Student: The target is a predicted N-acyltransferase of the GNAT family: MAIQIIDYGSEAYMQMLQLRHQILRKPLGLELSKRDTVEDESDILIGCFESDKIMGCCMLKKMDAGSMRLRQMAVHSGLQGKGVGRALVGFAETIALDFGYGHMILHARNSAVGFYQKLGYQVFGEPFTEVSLPHRLMEKRLERLL

The starting antibody Fv, numbered sequentially along each chain, is: VH: QVQLQESGPGLVKPSETLSLTCTVSGFSVSGNIWHWVRQAPGKGLEWLGVIVLRNFTFYNTPFTSRLTISVDTSKNQFSLKLSSVTAADTAVYYCARSEGFTLKHWGQGTLVTVSS VL: EIVLTQSPDFQSVTPKEKVTITCRASQSVKKKLHWYQQKPDQSPKLLIKHASTLISGIPSRFSGSGSGTDFTLTINSLEAEDAATYYCQQSNRVPFTFGQGTKLEIK

Predicted starting complex, target first:
């Protein structure tokens, strides 16, 4: 299992598009569209691979005021519960710190709140709806351990 | 068992549109990454473009204004249209499927001749 | 666009000799460089992925090496069936590109 930054326009990026559709859109009867990817080239793209197949992915979007937003977390359905999501979040937090960002924000589906809480994230703000599903804002202050 | 089969006219007139279809068996067309590659007689392989999902296409630079790659999920096919053809577009056209980062599965190719 | 330049364009070879084919990229493709074999009137066949990983079912006399911009395909003791054209291909960035090809013939 290897976690790496995905270069926009690579074959790995094409696999990332497929995984995002399969996990985040298809179960809702929706499709991933060009509008959903307009910022992909400017985001930091992260993938977890096994035998040249993408197993999980996420992205980092630079926000104002020293914050990054973790988005598009998707793990292959046959591998959920096997630590792929935890490894992706850990890698993303390291990358954010390397870019000088000390604060991570994300939009968690209600069903994923417990997962992020175990990783040190806290709920904040009011509940909201995204892609027709209830969500919570969650955040974490990032510190490099010395 | 994966099979890819190119089909379409073997002869196309200059200035017209070259149109080919790749019929896929063994995999869903909507769940994979699909390429077109061509080879002029006696020449090397030339990558034309790729489609992932039905909405995301990337084309080789000389073809960005003439090439369209699309997917028909109801027929489990993907296709190529190349407009305004000339004799330089005479080639064997291959459809191919990515597996991992590589073109693992290829059709047998179809010769298209551009001639008046 | 990433240009791949192969060397040599043609080589006439004696069976059992060692053959070396190079591929140079105009900019780094990391290890995202793959080798294909094409025999006359056949579709290309994948030999090596990621510069050096031999594909299952390909004879062990084939090997690959390199990273970044300089890559090598080696055939250690050529057999008559290895007469073919060989292509490198990069998948690091669209447009994906092939080298111009290296044709091997038997003397």
């Amino acid at each position: 299992m290897a976690i790496q930054i995905i270069d926009y326009g690579s074959e790995a990026y094409m696999q990332m598009l497929q995984l995002r559709h399969q996990i985040l859109r298809k179960p809702l009867g929706l499709e991933l569209s060009k509008r959903d990817t307009v910022e992909d080239e400017s985001d930091i793209l992260i993938g977890c691979f096994e035998s040249d197949k993408i197993m999980g992915c996420c992205m980092l979007k630079k926000m104002d005021a020293g914050s990054m937003r973790l988005r598009q977390m998707a793990v292959h359905s046959g591998l959920q519960g096997k630590g792929v999501g935890r490894a992706l979040v850990g890698f993303a937090e390291t990358i954010a710190l390397d870019f000088g960002y000390g604060h991570m924000i994300l939009h968690a589906r209600n069903s994923a709140v417990g997962f992020y809480q175990k990783l040190g994230y806290q709920v904040f703000g009011e509940p909201f709806t995204e892609v027709s599903l209830p969500h919570r804002l969650m955040e974490k202050r990032l510190e490099r351990l010395l | 068992q994966v099979q890819l089969q190119e089909s379409g006219p073997g002869l196309v007139k200059p200035s017209e549109t070259l149109s080919l279809t790749c019929t896929v068996s063994g995999f869903s067309v909507s769940g994979n990454i699909w390429h077109w590659v061509r080879q002029a007689p006696g020449k090397g392989l030339e990558w034309l473009g790729v489609i992932v999902l039905r909405n995301f296409t990337f084309y080789n630079t000389p073809f960005t204004s003439r090439l369209t790659i699309s997917v028909d999920t109801s027929k489990n096919q993907f296709s190529l249209k190349l407009s305004s053809v000339t004799a330089a577009d005479t080639a064997v056209y291959y459809c191919a499927r990515s597996e991992g980062f590589t073109l693992k599965h290829w059709g047998q190719g179809t010769l298209v001749t551009v001639s008046s | 666009e990433i240009v791949l330049t192969q060397s040599p364009d043609f080589q006439s070879v004696t069976p059992k000799e060692k053959v070396t084919i190079t591929c140079r990229a105009s900019q780094s493709v990391k290890k995202k460089l793959h080798w294909y074999q094409q025999k006359p009137d056949q579709s290309p066949k994948l030999l090596i992925k990621h510069a050096s990983t031999l594909i299952s079912g390909i004879p062990s006399r084939f090997s690959g090496s390199g990273s970044g911009t300089d890559f090598t395909l080696t055939i250690n003791s050529l057999e008559a069936e290895d007469a073919a054209t060989y292509y490198c291909q990069q998948s690091n960035r669209v447009p994906f590109t092939f080298g111009q090809g290296t044709k091997l013939e038997i003397k």

Tutor: Every structure and binding outcome here is computed rather than measured.

Student: What does heavy Val52 to Tyr, in CDR-H2, do?

Tutor: It ranks far worse than the start, which remains the incumbent. Valine rests against target Met14 and Gln18. Tyrosine keeps both contacts and hydrogen bonds to the backbone of that methionine, but the pose shifts, and heavy Gly31 and Asn32 lose their backbone hydrogen bonds to target Gln18. The ring is probably too bulky to fit beside this helix.

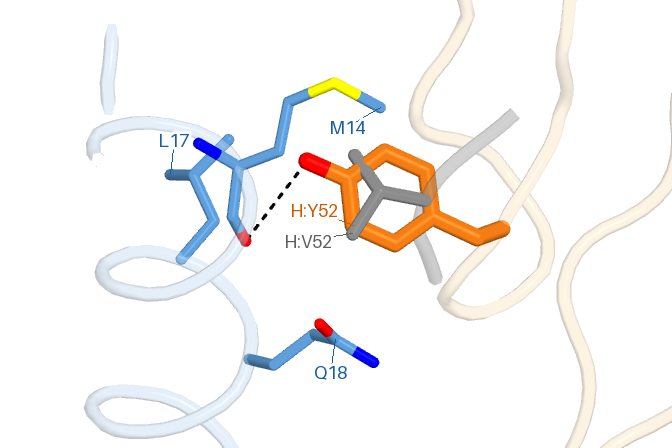
Heavy Val52 to Tyr, with the old side chain gray, the new one orange, and target Met14, Leu17 and Gln18 blue. Only one of the repeated predictions is pictured each time, with dashes for its possible hydrogen bonds; the text goes by what most predictions agree on, which may be fewer bonds.

Student: And heavy Phe101 to Gln, in CDR-H3?

Tutor: Predicted affinity increases, making this the incumbent. Phenylalanine touches target Glu11, Ala12 and Phe49; glutamine keeps the first two. Elsewhere, the backbones of heavy Val52 and Thr57 gain hydrogen bonds to target Gln18 and Lys34 respectively, while some other bonds disappear. A polar amide may suit the acidic surroundings better than a hydrophobic ring.

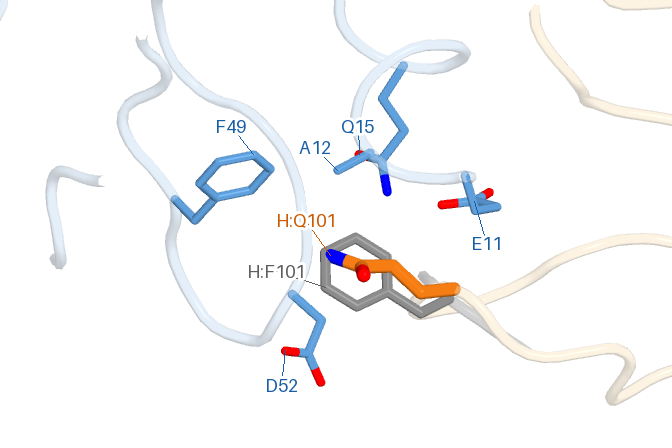
Heavy Phe101 to Gln, with target Glu11, Ala12 and Phe49.

Student: What about heavy Gln101 to Tyr?

Tutor: That ranks lower, so glutamine stays. Tyrosine retains the contacts with target Glu11 and Ala12, adds a backbone hydrogen bond to that glutamate and reaches target Asp52. However, the bonds from heavy Val52 and Thr57 go. An aromatic ring seems less suitable here, even with a hydroxyl.

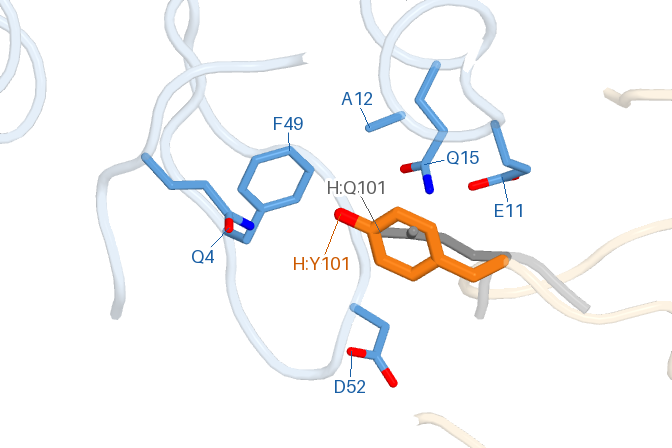
Heavy Gln101 to Tyr, with target Glu11, Ala12 and Asp52.

Student: How does heavy Phe58 to Met, in CDR-H2, fare?

Tutor: It is expected to be a weaker binder than the incumbent. Phenylalanine lies against target Met14 and Leu17, whereas methionine meets target Tyr13 and Met14. Both are hydrophobic, but a flat, rigid ring may cover this face of the helix better than a flexible chain.

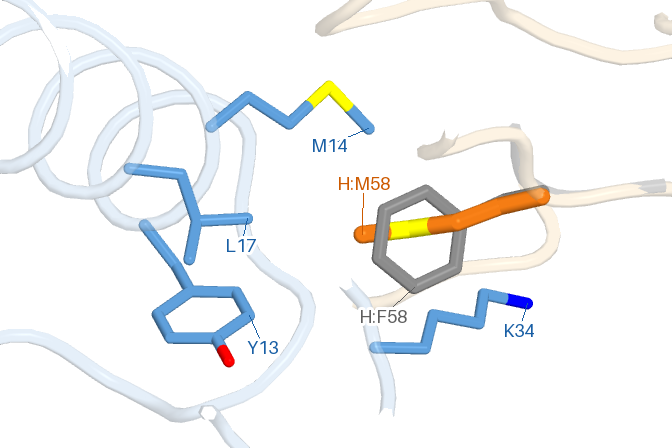
Heavy Phe58 to Met, with target Tyr13, Met14 and Leu17.

Student: And heavy Asn55 to Ser, in the same loop?

Tutor: The ranking is about the same, and the incumbent stands. Asparagine has no steady target contact in the incumbent, and serine only grazes target Leu32 and Lys34. Exchanging small polar residues plausibly matters little at such a loosely engaged position.

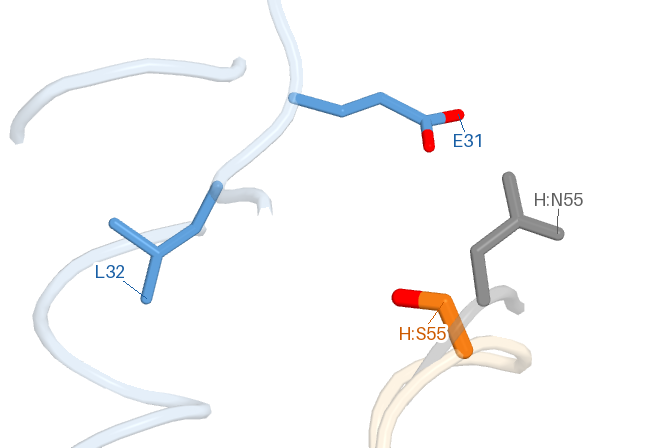
Heavy Asn55 to Ser, with target Glu31 and Leu32.

Student: What happens next door with heavy Phe56 to Glu?

Tutor: Predicted affinity decreases, so the mutation is dropped. The ring contacts target Leu17, Ser33, Lys34 and Thr37. Glutamate forms a salt bridge with that lysine and hydrogen bonds to its backbone and to the threonine, but loses the leucine and serine. The new bonds may not repay the lost hydrophobic contact and the cost of stripping water from a charge.

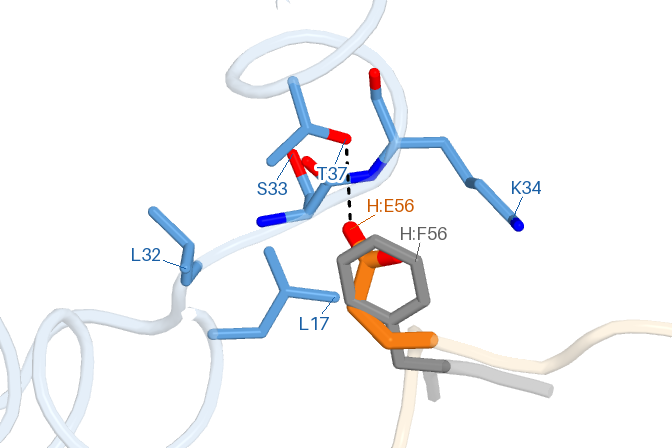
Heavy Phe56 to Glu, with target Leu17, Lys34 and Thr37.

Student: How does the round with heavy Phe58 to Arg go?

Tutor: It ranks far lower than the incumbent. Arginine leaves the ring's place against target Met14 and Leu17 and merely brushes target Tyr8 and Gly9. The pose shifts, and heavy Asn32 and Val52 lose their backbone bonds to target Gln18. A long, charged side chain appears poorly matched to this hydrophobic patch.

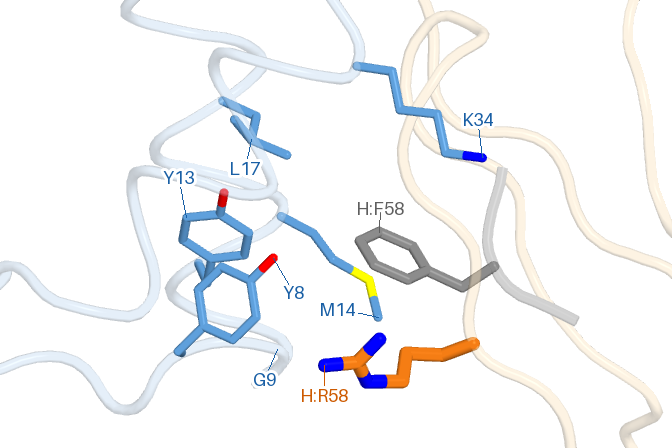
Heavy Phe58 to Arg, with target Tyr8, Gly9, Met14 and Leu17.

Student: What does heavy Gln101 to Met give?

Tutor: A design that ranks worse, so glutamine is kept. Methionine touches target Glu11 and Ala12 just as glutamine does, so its own contacts don't explain the result. Since the two are similar in size, and phenylalanine and tyrosine also trail glutamine, the polar amide may be what counts.

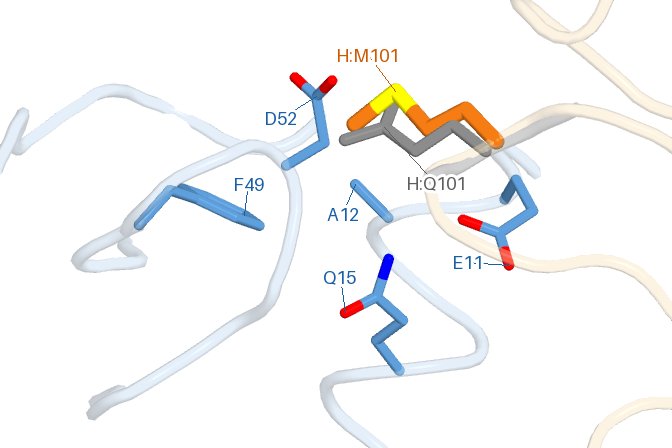
Heavy Gln101 to Met, with target Glu11, Ala12 and Asp52.

Student: And heavy Phe58 to Asp?

Tutor: Expect a weaker binder; phenylalanine stays. The short aspartate scarcely reaches target Met14 and loses target Leu17. Taken with methionine and arginine, this suggests that the position benefits from a broad hydrophobic surface.

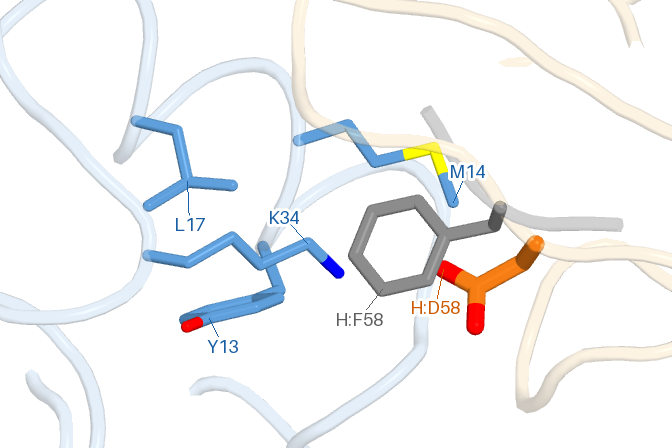
Heavy Phe58 to Asp, with target Met14 and Leu17.

Student: What about heavy Phe56 to Trp?

Tutor: Predicted affinity is essentially unchanged, and the incumbent holds. Tryptophan keeps target Leu17, Lys34 and Thr37, trades target Ser33 for Tyr13, and hydrogen bonds to the threonine. Meanwhile heavy Phe58 loses contact with target Met14 and Leu17, so the larger ring's gains may be offset by its neighbor's losses.

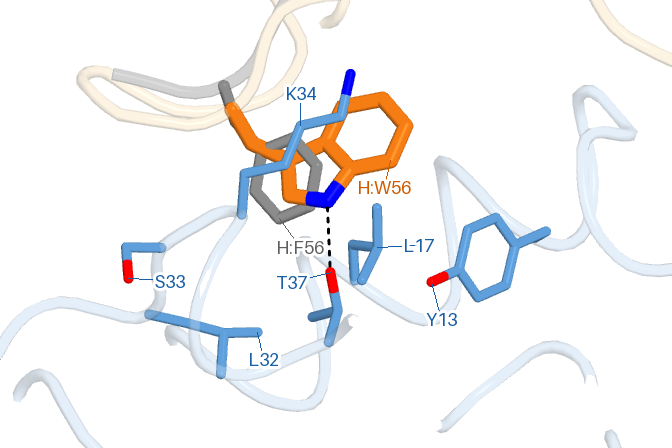
Heavy Phe56 to Trp, with target Tyr13, Leu17, Lys34 and Thr37.

Student: How does heavy Gly100 to Ala, in CDR-H3, compare?

Tutor: It ranks about level and is not carried forward. Glycine hardly meets target Asp52, while alanine sits against target Asp52 and Lys53, and heavy Glu99 gains a salt bridge to that lysine. There seems to be room for a methyl group, but the added contacts bring no clear benefit.

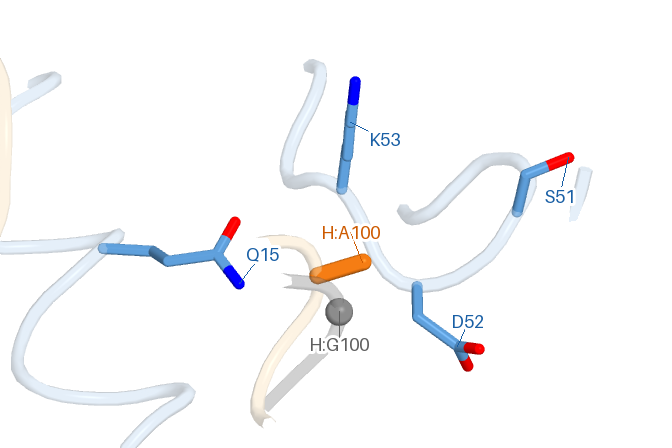
Heavy Gly100 to Ala, with target Asp52 and Lys53.

Student: And heavy Ser98 to Gly, in that loop too?

Tutor: Predicted affinity decreases sharply, so serine remains. Serine nestles against target Glu11, whereas glycine makes no steady contact. Removing the side chain may leave a gap beside the glutamate and loosen the loop, though the contacts alone don't account for so large a drop.

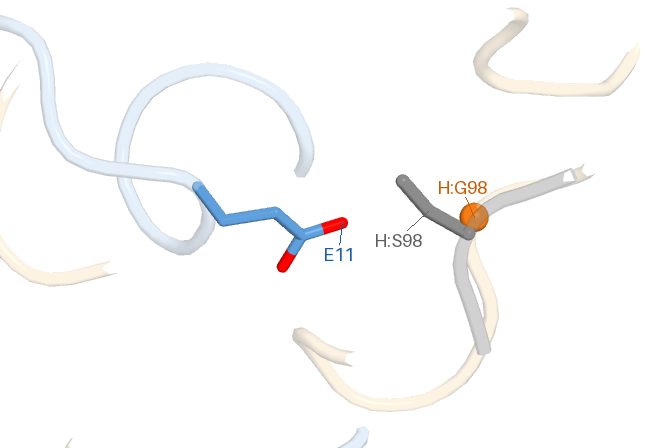
Heavy Ser98 to Gly, with target Glu11.

Student: What comes of heavy Leu103 to Ile, also in CDR-H3?

Tutor: It ranks higher and joins heavy Gln101 in the incumbent. Leucine has no steady target contact, and isoleucine only skims target Glu11. Among other rearrangements, though, heavy His35 gains a hydrogen bond to that glutamate. The benefit may be indirect, with branching nearer the backbone adjusting how the loop sits.

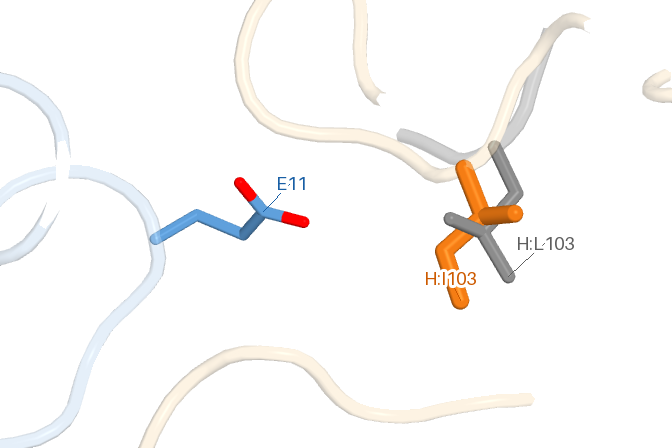
Heavy Leu103 to Ile, with target Glu11.

Student: What about the round with heavy Ile33 to Tyr, in CDR-H1?

Tutor: That is expected to be a far weaker binder than the incumbent. Both residues contact target Met14 and Gln18, and tyrosine adds a hydrogen bond to the backbone of target Gln15. But heavy His35 loses its bond to target Glu11, and heavy Gly31 and Val52 lose contacts with target Gln18. As at heavy position 52, a large ring probably crowds the helix.

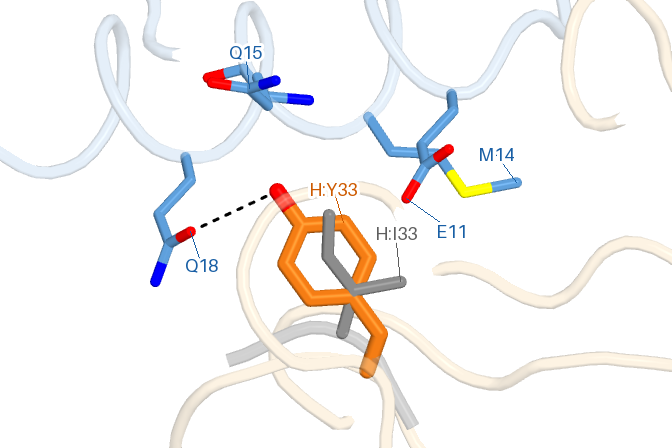
Heavy Ile33 to Tyr, with target Glu11, Met14, Gln15 and Gln18.

Student: And heavy Phe56 to Ile?

Tutor: This ranks better and becomes the incumbent. Isoleucine keeps the ring's contacts with target Leu32, Ser33 and Thr37 but gives up target Leu17 and Lys34. Heavy Val52 now reaches target Leu17 and regains its backbone bond to target Gln18, and heavy Asn55 hydrogen bonds to target Glu31. With glutamate worse and tryptophan level in earlier rounds, the site seems to favor hydrophobic residues, and a compact one may let its neighbors settle closer.

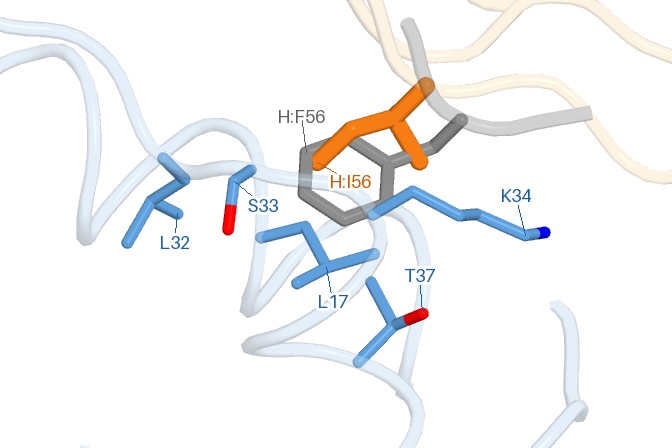
Heavy Phe56 to Ile, with target Leu17, Leu32, Ser33, Lys34 and Thr37.

Student: Which design is best overall?

Tutor: The one combining heavy Phe101 to Gln, Leu103 to Ile and Phe56 to Ile. It ranks far better than the start, and its interface is confidently predicted. Its sequence is: VH: QVQLQESGPGLVKPSETLSLTCTVSGFSVSGNIWHWVRQAPGKGLEWLGVIVLRNITFYNTPFTSRLTISVDTSKNQFSLKLSSVTAADTAVYYCARSEGQTIKHWGQGTLVTVSS VL: EIVLTQSPDFQSVTPKEKVTITCRASQSVKKKLHWYQQKPDQSPKLLIKHASTLISGIPSRFSGSGSGTDFTLTINSLEAEDAATYYCQQSNRVPFTFGQGTKLEIK

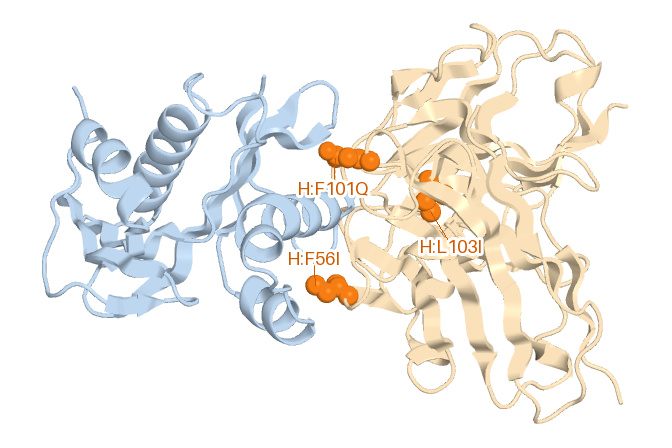
The final complex, with the target pale blue, the binder pale orange and side chains that differ from the start as orange spheres.

Student: So what does this target want from a binder?

Tutor: Against the target helix bearing Met14, Leu17 and Gln18, the predictions favor compact hydrophobic residues at heavy 33 and 52, and phenylalanine at heavy 58. They favor isoleucine at heavy 56, beside target Leu32, Ser33 and Thr37. Around target Glu11, they favor heavy Ser98, Gln101 and Ile103; in the final model, the serine hydrogen bonds to that glutamate and the glutamine to the backbone of target Asp52.

The light chain supplies modelled salt bridges, from light Lys30 and Lys32 to target Asp7, light Lys49 to target Asp52 and light Arg93 to target Glu41, although no mutation tests them.

The predictions disfavor tyrosine at heavy 33 or 52, glutamate at heavy 56, charge or methionine at heavy 58, glycine at heavy 98, and aromatic residues or methionine at heavy 101. Overall, they reward suitable size and polarity more consistently than an extra hydrogen bond or salt bridge.